Interviewer: The target is a helix-turn-helix transcriptional regulator from Pedobacter frigoris, possibly just one domain of it: MLNLKLSEIKNLEVFSDGNYIPPDMHVVTNFLELLEVHFRAEHGPEFYSKELKLNLEVLNGLTKCYLSKTVHRLIDERIHQEALKLLKYSTLNIKQISYELGVSDPTWFSRCFRKHEGISPRAFKKALSEKS

The starting nanobody, numbered sequentially, is: QVQLQESGGGLVQAGGSLRLSCATSTHSFSIYDMAWFRQAPGKEREFVAVLSAIGGRTDYANSVKNRFTISRDNAKNTVYLQMNSLKPEDTAVYYCAAAWLVLGSRSAESYDNWGQGTQVTVSS

Predicted structure:
């Protein structure tokens, strides 16, 4: 697999809907599109850098440039956003949500969720039902 | 969790201008795509404008293009909709919406954080 340097990426001109988009910004949007397809099954940053044919350090540089976050952080946040949706809009229990998100250990899922939200998934769901 | 509050709605004469504001409660505001939707009585909620988190790109419904401008002030965690040359057809409840990095999606289903809405009424 060939790894591209940032200077080589800048030479790839891209246009969308009559607007100029810097070529290296398209790498980040391609990452986000790939993340949307694979985030439930592929939690490791290396999968995404390999699919984009980039060194992970290069991809991290670009995500930090445009989004101020590492690849790993963006993956974790996308998984968390889906967890929020499942708690709000589905009837799945915590174990089922964990499985849906590719997390085999519901206890680990709950700890990660608390790290993001400050409360457990169960408390979050309870708070939603009390407000509606 | 993102909480959104719209303000700035009201009654305005056709041809007039109005600026809507949407304040957020989250410090992560800069990585959310922010959009405005509107809903007239008896109609489905429709897309108005979006400001993508990546690159600061904007997109507009054809019916409002060149009349409405979406912008944001990250220091105030606030999104604005400047509405110029208002028409009676613009009468609706306007909703602010937010979603984590949806690449400027025009689809209401992509947004899971919504404000309560603010009424805009344009009289002829």
């Amino acid at each position: 697999m060939l790894n591209l340097k940032l200077s080589e990426i800048k030479n790839l001109e891209v246009f969308s809907d009559g607007n100029y988009i810097p070529p290296d910004m398209h790498v980040v949007t391609n990452f986000l599109e790939l993340l949307e397809v694979h985030f439930r099954a592929e939690h490791g940053p290396e999968f995404y850098s390999k699919e984009l044919k980039l060194n992970l350090e290069v991809l991290n540089g670009l995500t930090k440039c445009y989004l101020s976050k590492t690849v790993h952080r963006l993956i974790d946040e996308r998984i968390h956003q889906e967890a929020l949706k499942l708690l709000k809009y589905s009837t799945l229990n915590i174990k089922q949500i964990s499985y849906e998100l590719g997390v085999s250990d519901p206890t680990w899922f709950s700890r990660c969720f608390r790290k993001h939200e400050g409360i457990s998934p169960r408390a979050f769901k309870k708070a939603l039902s009390e407000k509606s | 969790q993102v909480q959104l509050q719209e303000s700035g709605g009201g009654l305005v004469q056709a041809g007039g201008s109005l600026r809507l504001s949407c304040a957020t409660s989250t410090h992560s505001f800069s990585i959310y795509d922010m959009a405005w939707f509107r809903q007239a009585p008896g109609k489905e909620r429709e897309f108005v404008a979006v400001l993508s988190a990546i690159g600061g790109r904007t997109d507009y419904a054809n019916s409002v293009k060149n009349r409405f401008t979406i912008s944001r002030d990250n220091a105030k965690n606030t999104v604005y909709l400047q509405m110029n040359s208002l028409k009676p057809e613009d009468t609706a409840v306007y909703y602010c919406a937010a979603a984590w990095l949806v690449l400027g999606s025009r689809s209401a289903e992509s947004y899971d954080n919504w404000g309560q809405g603010t009424q805009v009424t344009v009289s002829s």

Designer: All structures and binding outcomes here are computational predictions, and none has been measured.

Interviewer: Does the swap W100F improve the nanobody's predicted affinity?

Designer: No, predicted affinity drops. In CDR3, Trp100 lies against the target's Leu35, Leu74, Glu77, Arg78 and Gln81, and hydrogen-bonds to Glu77. Phenylalanine is smaller and lacks the ring NH, which may explain why this variant finds no reliable pose.

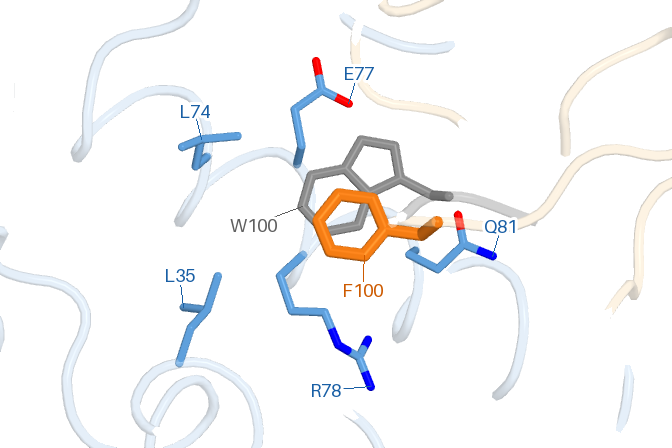
W100F beside target Leu35, Leu74, Glu77, Arg78 and Gln81, with the old side chain gray, the new one orange and target residues blue. In every panel, a dashed line is a polar contact in that particular model; only those that persist from model to model count as bonds in the text.

Interviewer: Would I31N be expected to raise or lower binding?

Designer: It is predicted to raise it, by a lot. Ile31 in CDR1 rests against Lys69 in a target loop, whereas asparagine hydrogen-bonds to it, so a polar group seems to suit this spot. The binder's Arg57 also gains contact with target Met25. This variant becomes the parent sequence.

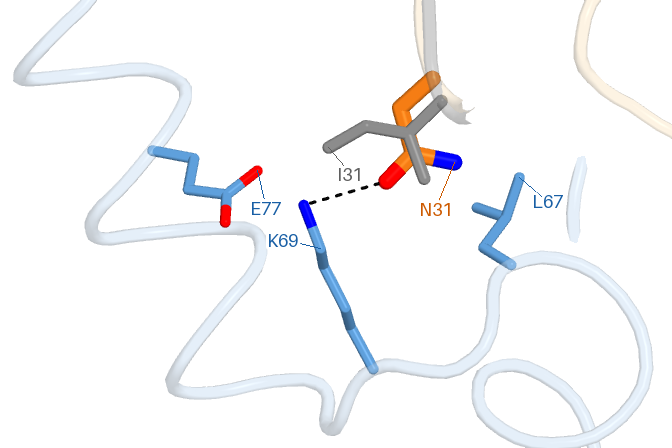
I31N with target Leu67, Lys69 and Glu77.

Interviewer: Briefly: N113R and binding?

Designer: Impairs it, in the prediction. Asn113 in CDR3 only grazes target Lys88. Arginine forms a hydrogen bond with target Gln81 but brings a positive charge near that lysine, and repulsion may outweigh the gain. We keep asparagine.

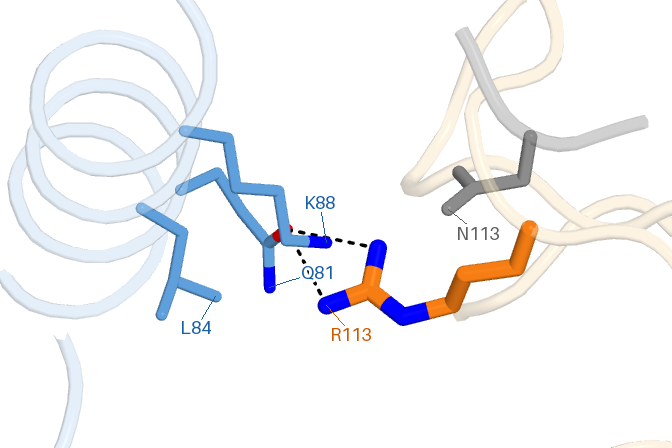
N113R with target Gln81, Leu84 and Lys88.

Interviewer: Does G55W+T58N retain, exceed or fall short of the parent's computed binding?

Designer: It is predicted to fall far short. In CDR2, Gly55 hardly reaches target Met25, while tryptophan contacts Leu12, Met25 and Thr29. However, the binder's Ile54 loses target Tyr66. Position 58 makes no lasting contact either way, but neither swap can be blamed alone.

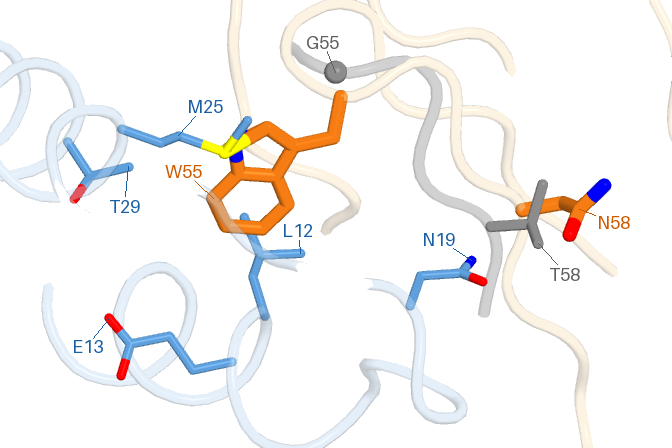
G55W+T58N with target Leu12, Glu13, Asn19, Met25 and Thr29.

Interviewer: Is R57M predicted to improve affinity?

Designer: No, computed affinity falls. Methionine keeps this CDR2 arginine's packing against target Ile21 and Met25 but cannot reproduce its hydrogen bond to Ser16. The binder's Ile54 also loses target Tyr66, and Trp100 loses target Leu35, so the cost may be spread out.

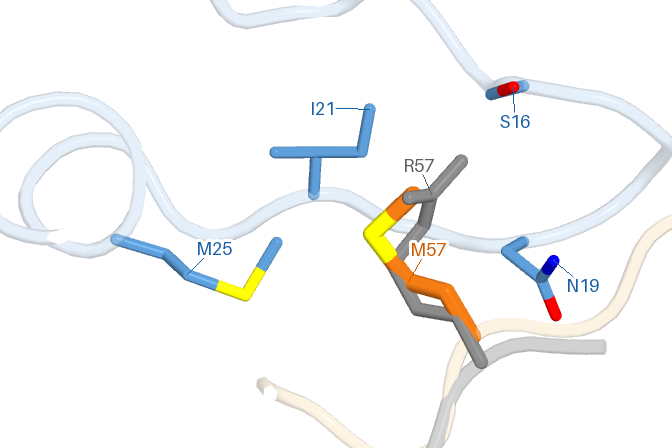
R57M with target Ser16, Asn19, Ile21 and Met25.

Interviewer: Would G55S be expected to raise or lower binding?

Designer: Lower it, according to the prediction. Serine makes fuller contact with target Met25 than glycine does, but the binder's Arg57 loses that methionine and Ile54 loses target Tyr66. Even a small side chain seems to disturb its neighbors.

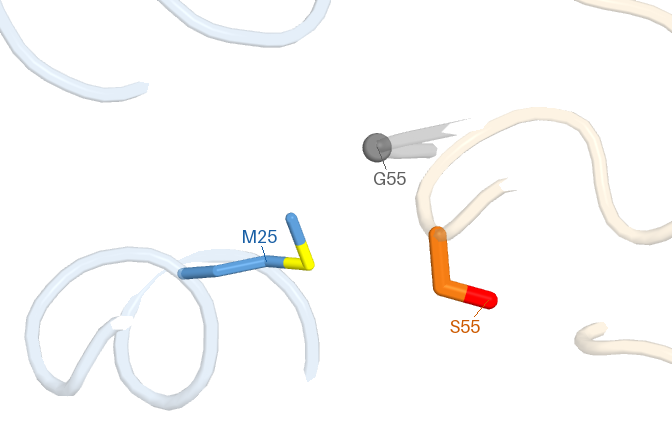
G55S with target Met25.

Interviewer: Y32P and binding?

Designer: Impairs it severely, as modelled. Tyr32 in CDR1 hydrogen-bonds to target Gln81, and with proline there is no dependable pose. Proline removes the aromatic ring and constrains the backbone, and either could upset the loop.

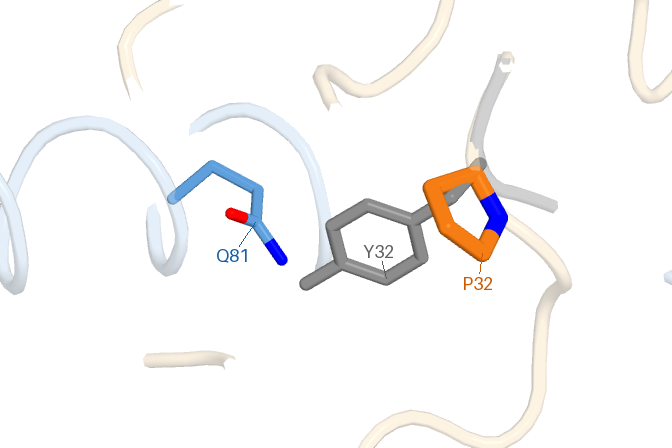
Y32P laid onto the parent's pose, with target Gln81.

Interviewer: How does G55K compare with the parent?

Designer: Its predicted binding falls short. Lysine goes beyond glycine's slight touch on target Met25, packing against Tyr66, bonding to it backbone to backbone and hydrogen-bonding to Ser68. Meanwhile the binder's Ile54 trades target Val28 and Thr29 for Leu32, and Trp100 loses target Leu35. The new bonds apparently don't repay the disturbed packing.

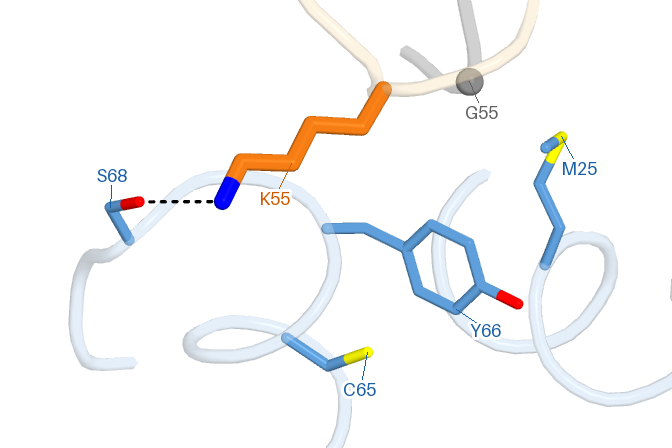
G55K with target Met25, Cys65, Tyr66 and Ser68.

Interviewer: Does I54V+L103K improve modelled affinity?

Designer: No, predicted affinity drops sharply, and no convincing pose emerges. Ile54 in CDR2 covers the target's Met25, Val28, Thr29, Tyr66 and Leu67, while Leu103 in CDR3 meets its Thr29, Leu32 and Glu33. Shrinking one and charging the other could each weaken this largely hydrophobic contact, and their effects can't be separated.

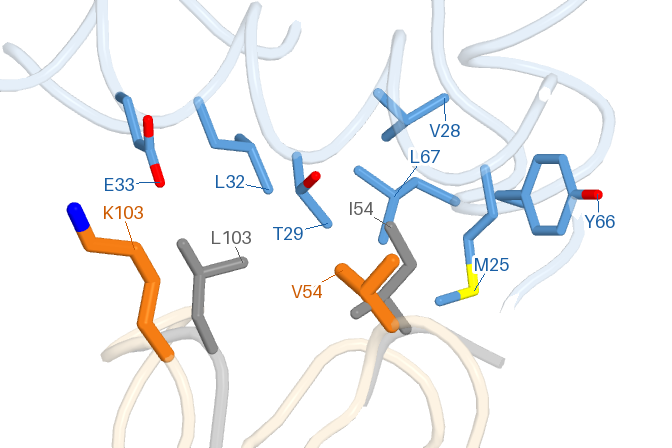
I54V+L103K with target Met25, Val28, Thr29, Leu32, Glu33, Tyr66 and Leu67.

Interviewer: Which way would R57Y move predicted binding?

Designer: Down, most likely. Arginine's bond to target Ser16 and packing on Ile21 and Met25 give way to glancing contacts with Asn19 and Ile21. The pose shifts, and the binder's Trp100 loses target Leu35. A rigid ring may fit poorly here.

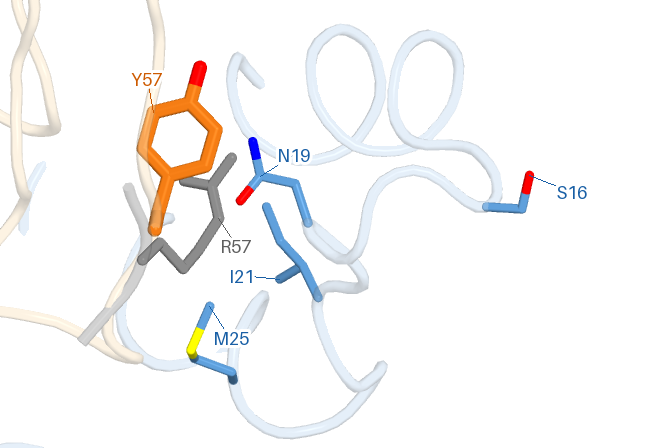
R57Y with target Ser16, Asn19, Ile21 and Met25.

Interviewer: Briefly: Y32F?

Designer: It improves predicted binding. Removing the hydroxyl sacrifices the hydrogen bond to target Gln81, leaving the ring in light contact. The contacts don't explain the gain, though that bond is evidently dispensable in the model. This is the new parent sequence.

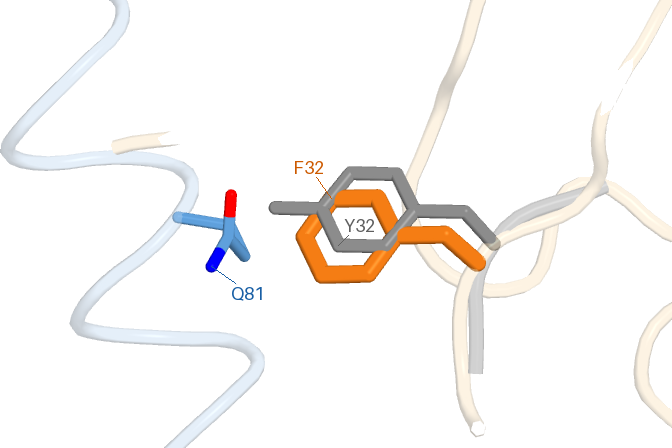
Y32F with target Gln81.

Interviewer: Does F32N retain, exceed or fall short of that parent's modelled binding?

Designer: It falls far short in the prediction. Asparagine loses the light touch on target Gln81, and the binder's framework Gln1 loses target Glu117 and Phe124. Taken with proline, this suggests that the aromatic ring matters, perhaps by supporting the loop's shape.

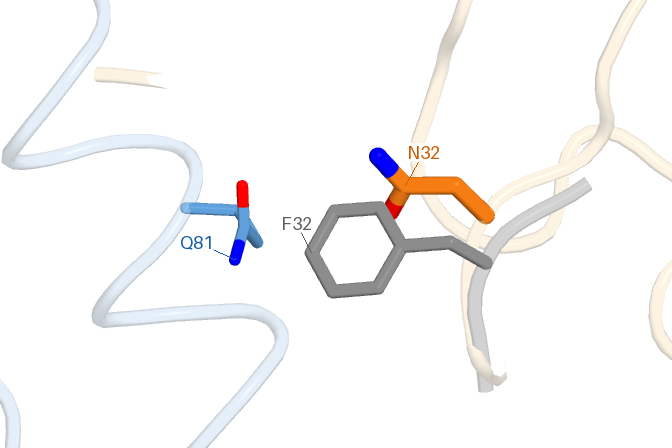
F32N with target Gln81.

Interviewer: Is I54L+R57K expected to improve affinity?

Designer: Yes, predicted affinity improves. Leucine covers the same target residues as isoleucine: Met25, Val28, Thr29, Tyr66 and Leu67. Lysine keeps the positive charge but leaves target Ile21 and Met25, just brushing Tyr20. Leucine's shape might fit better, but neither swap is isolated and the contacts show no clear cause. Both enter the parent sequence.

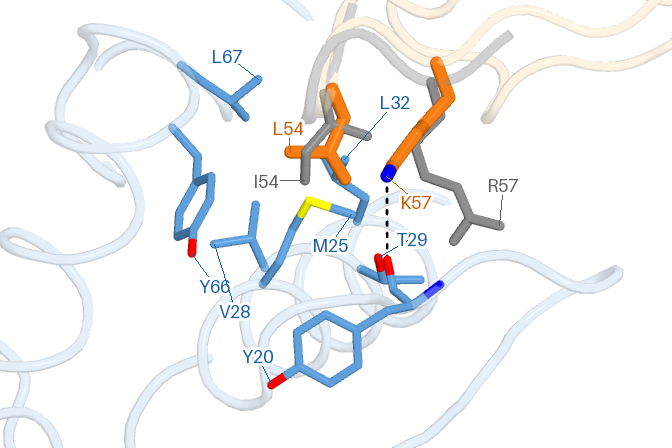
I54L+R57K with target Tyr20, Met25, Val28, Thr29, Leu32, Tyr66 and Leu67.

Interviewer: Would L101Y+L103M raise or lower predicted binding?

Designer: It is expected to lower it greatly. In CDR3, Leu101 sits against target Leu32 and Leu67, and Leu103 against target Thr29 and Glu33. The variant has no trustworthy pose. Tyrosine may be too bulky between those target leucines, though methionine could also contribute.

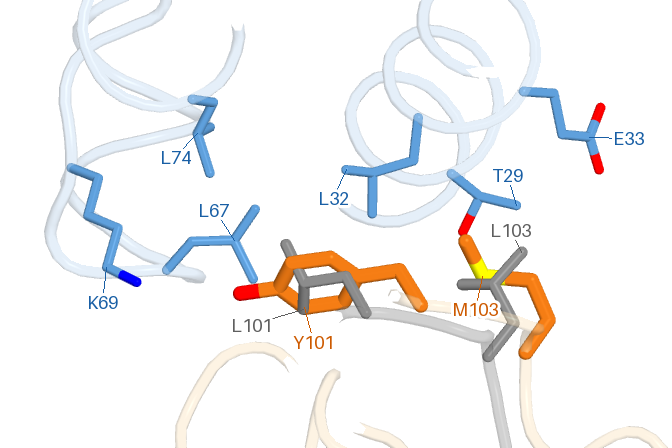
L101Y+L103M with target Thr29, Leu32, Glu33, Leu67, Lys69 and Leu74.

Interviewer: G55L and binding?

Designer: Impairs it, as computed. Leucine only skims target Met25 and Thr29, adding little over glycine, while the binder's Trp100 gains target Leu32. These contacts don't account for the decline. Since every replacement here fares worse, the loop may need glycine's backbone freedom.

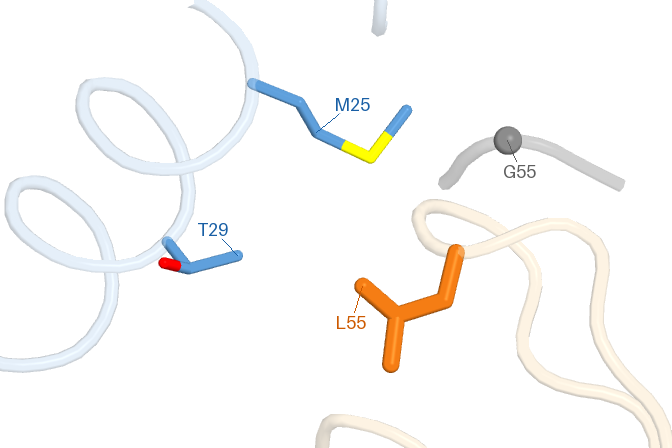
G55L with target Met25 and Thr29.

Interviewer: How does L103N measure against the parent?

Designer: Predicted binding falls far short. Leucine lies along target Thr29 and Glu33, whereas asparagine scarcely reaches Thr29. The binder's Asn31 also exchanges packing on target Leu67 for a bond to Lys69. Although this stretch of target helix has polar residues, it seems to favor leucine's nonpolar bulk.

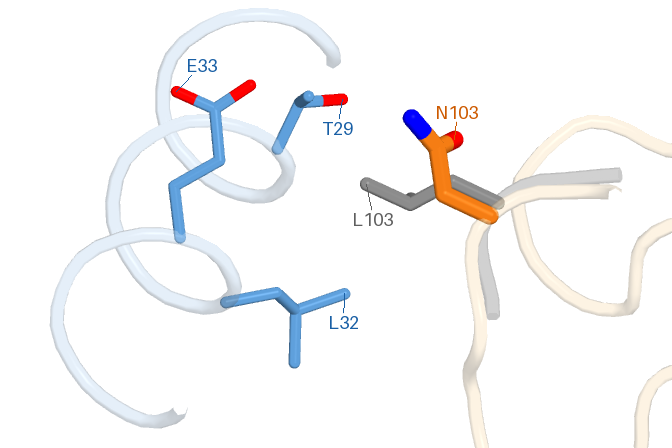
L103N with target Thr29, Leu32 and Glu33.

Interviewer: Does N31G improve computed affinity?

Designer: No, modelled affinity drops. In this parent, Asn31 rests on target Leu67 and hydrogen-bonds to its backbone, while glycine merely grazes Lys69. The binder's Ser30 picks up a bond to that lysine, but CDR3 loses contacts with target Thr29, Lys88 and Tyr89. Asparagine may help steady the wider interface.

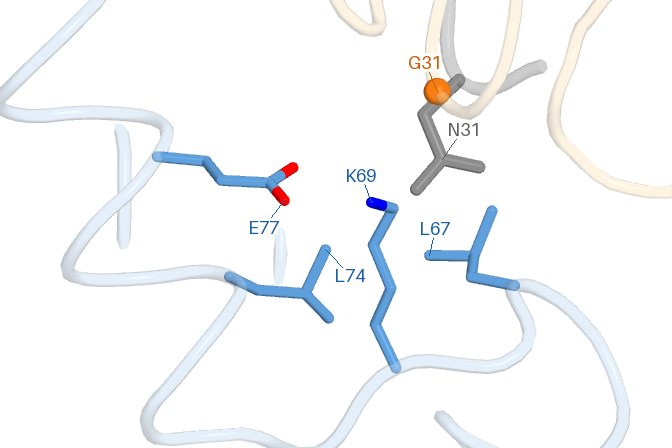
N31G with target Leu67, Lys69, Leu74 and Glu77.

Interviewer: Would L101F raise or lower predicted binding?

Designer: It is expected to lower it considerably. Phenylalanine still meets target Leu32 and Leu67, but the pose shifts. The binder's Gln1 moves from target Glu117 and Phe124 to Lys85, and Asn31 trades its bond with the target's Leu67 backbone for bonds to Lys69 and Glu77. As with the tyrosine variant, a ring may be too large here.

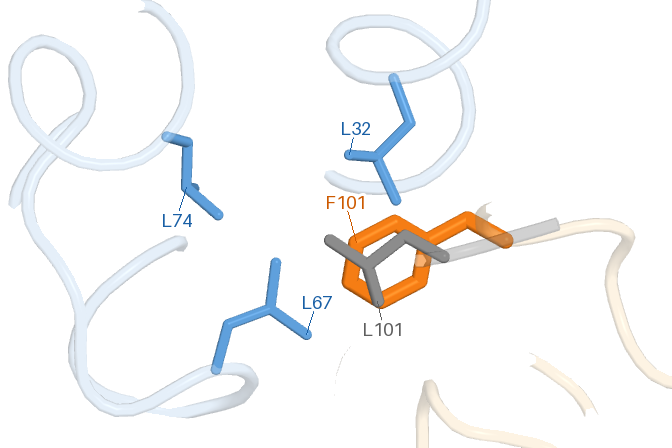
L101F with target Leu32, Leu67 and Leu74.

Interviewer: Which design comes out best overall?

Designer: The one carrying I31N+Y32F+I54L+R57K, which has a confidently modelled interface and far better predicted binding than the start: QVQLQESGGGLVQAGGSLRLSCATSTHSFSNFDMAWFRQAPGKEREFVAVLSALGGKTDYANSVKNRFTISRDNAKNTVYLQMNSLKPEDTAVYYCAAAWLVLGSRSAESYDNWGQGTQVTVSS

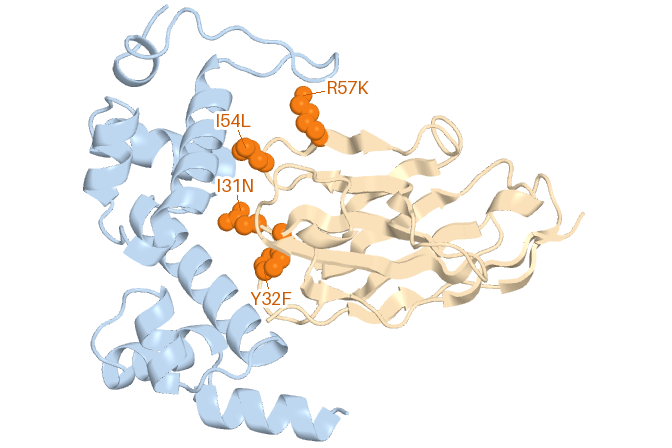
The final complex, with the target pale blue, the binder pale orange and side chains that differ from the start as orange spheres.

Interviewer: What does this target want from a binder?

Designer: The predictions favor closely fitted hydrophobic side chains against its helices. Binder Trp100 spans the target site from Leu35 to Gln81 and bonds to Glu77. Leucines at binder positions 54, 101 and 103 cover the patch around target Met25, Thr29, Leu32 and Leu67.

Around these, they favor asparagine at 31 for hydrogen bonding near target Leu67 and Lys69, phenylalanine at 32 against target Gln81, and glycine at 55. Position 57 does best with a flexible, positive side chain, though lysine appears only alongside Leu54. At the edges, binder Gln1, Asp112 and Asn113 hydrogen-bond to target Glu117, Tyr89 and Lys88, respectively.

They argue against shrinking Trp100, losing the ring at 32, adding a ring at 101, making 103 polar or placing a positive charge beside target Lys88. Extra contacts alone don't ensure better predicted binding, especially when they displace existing packing.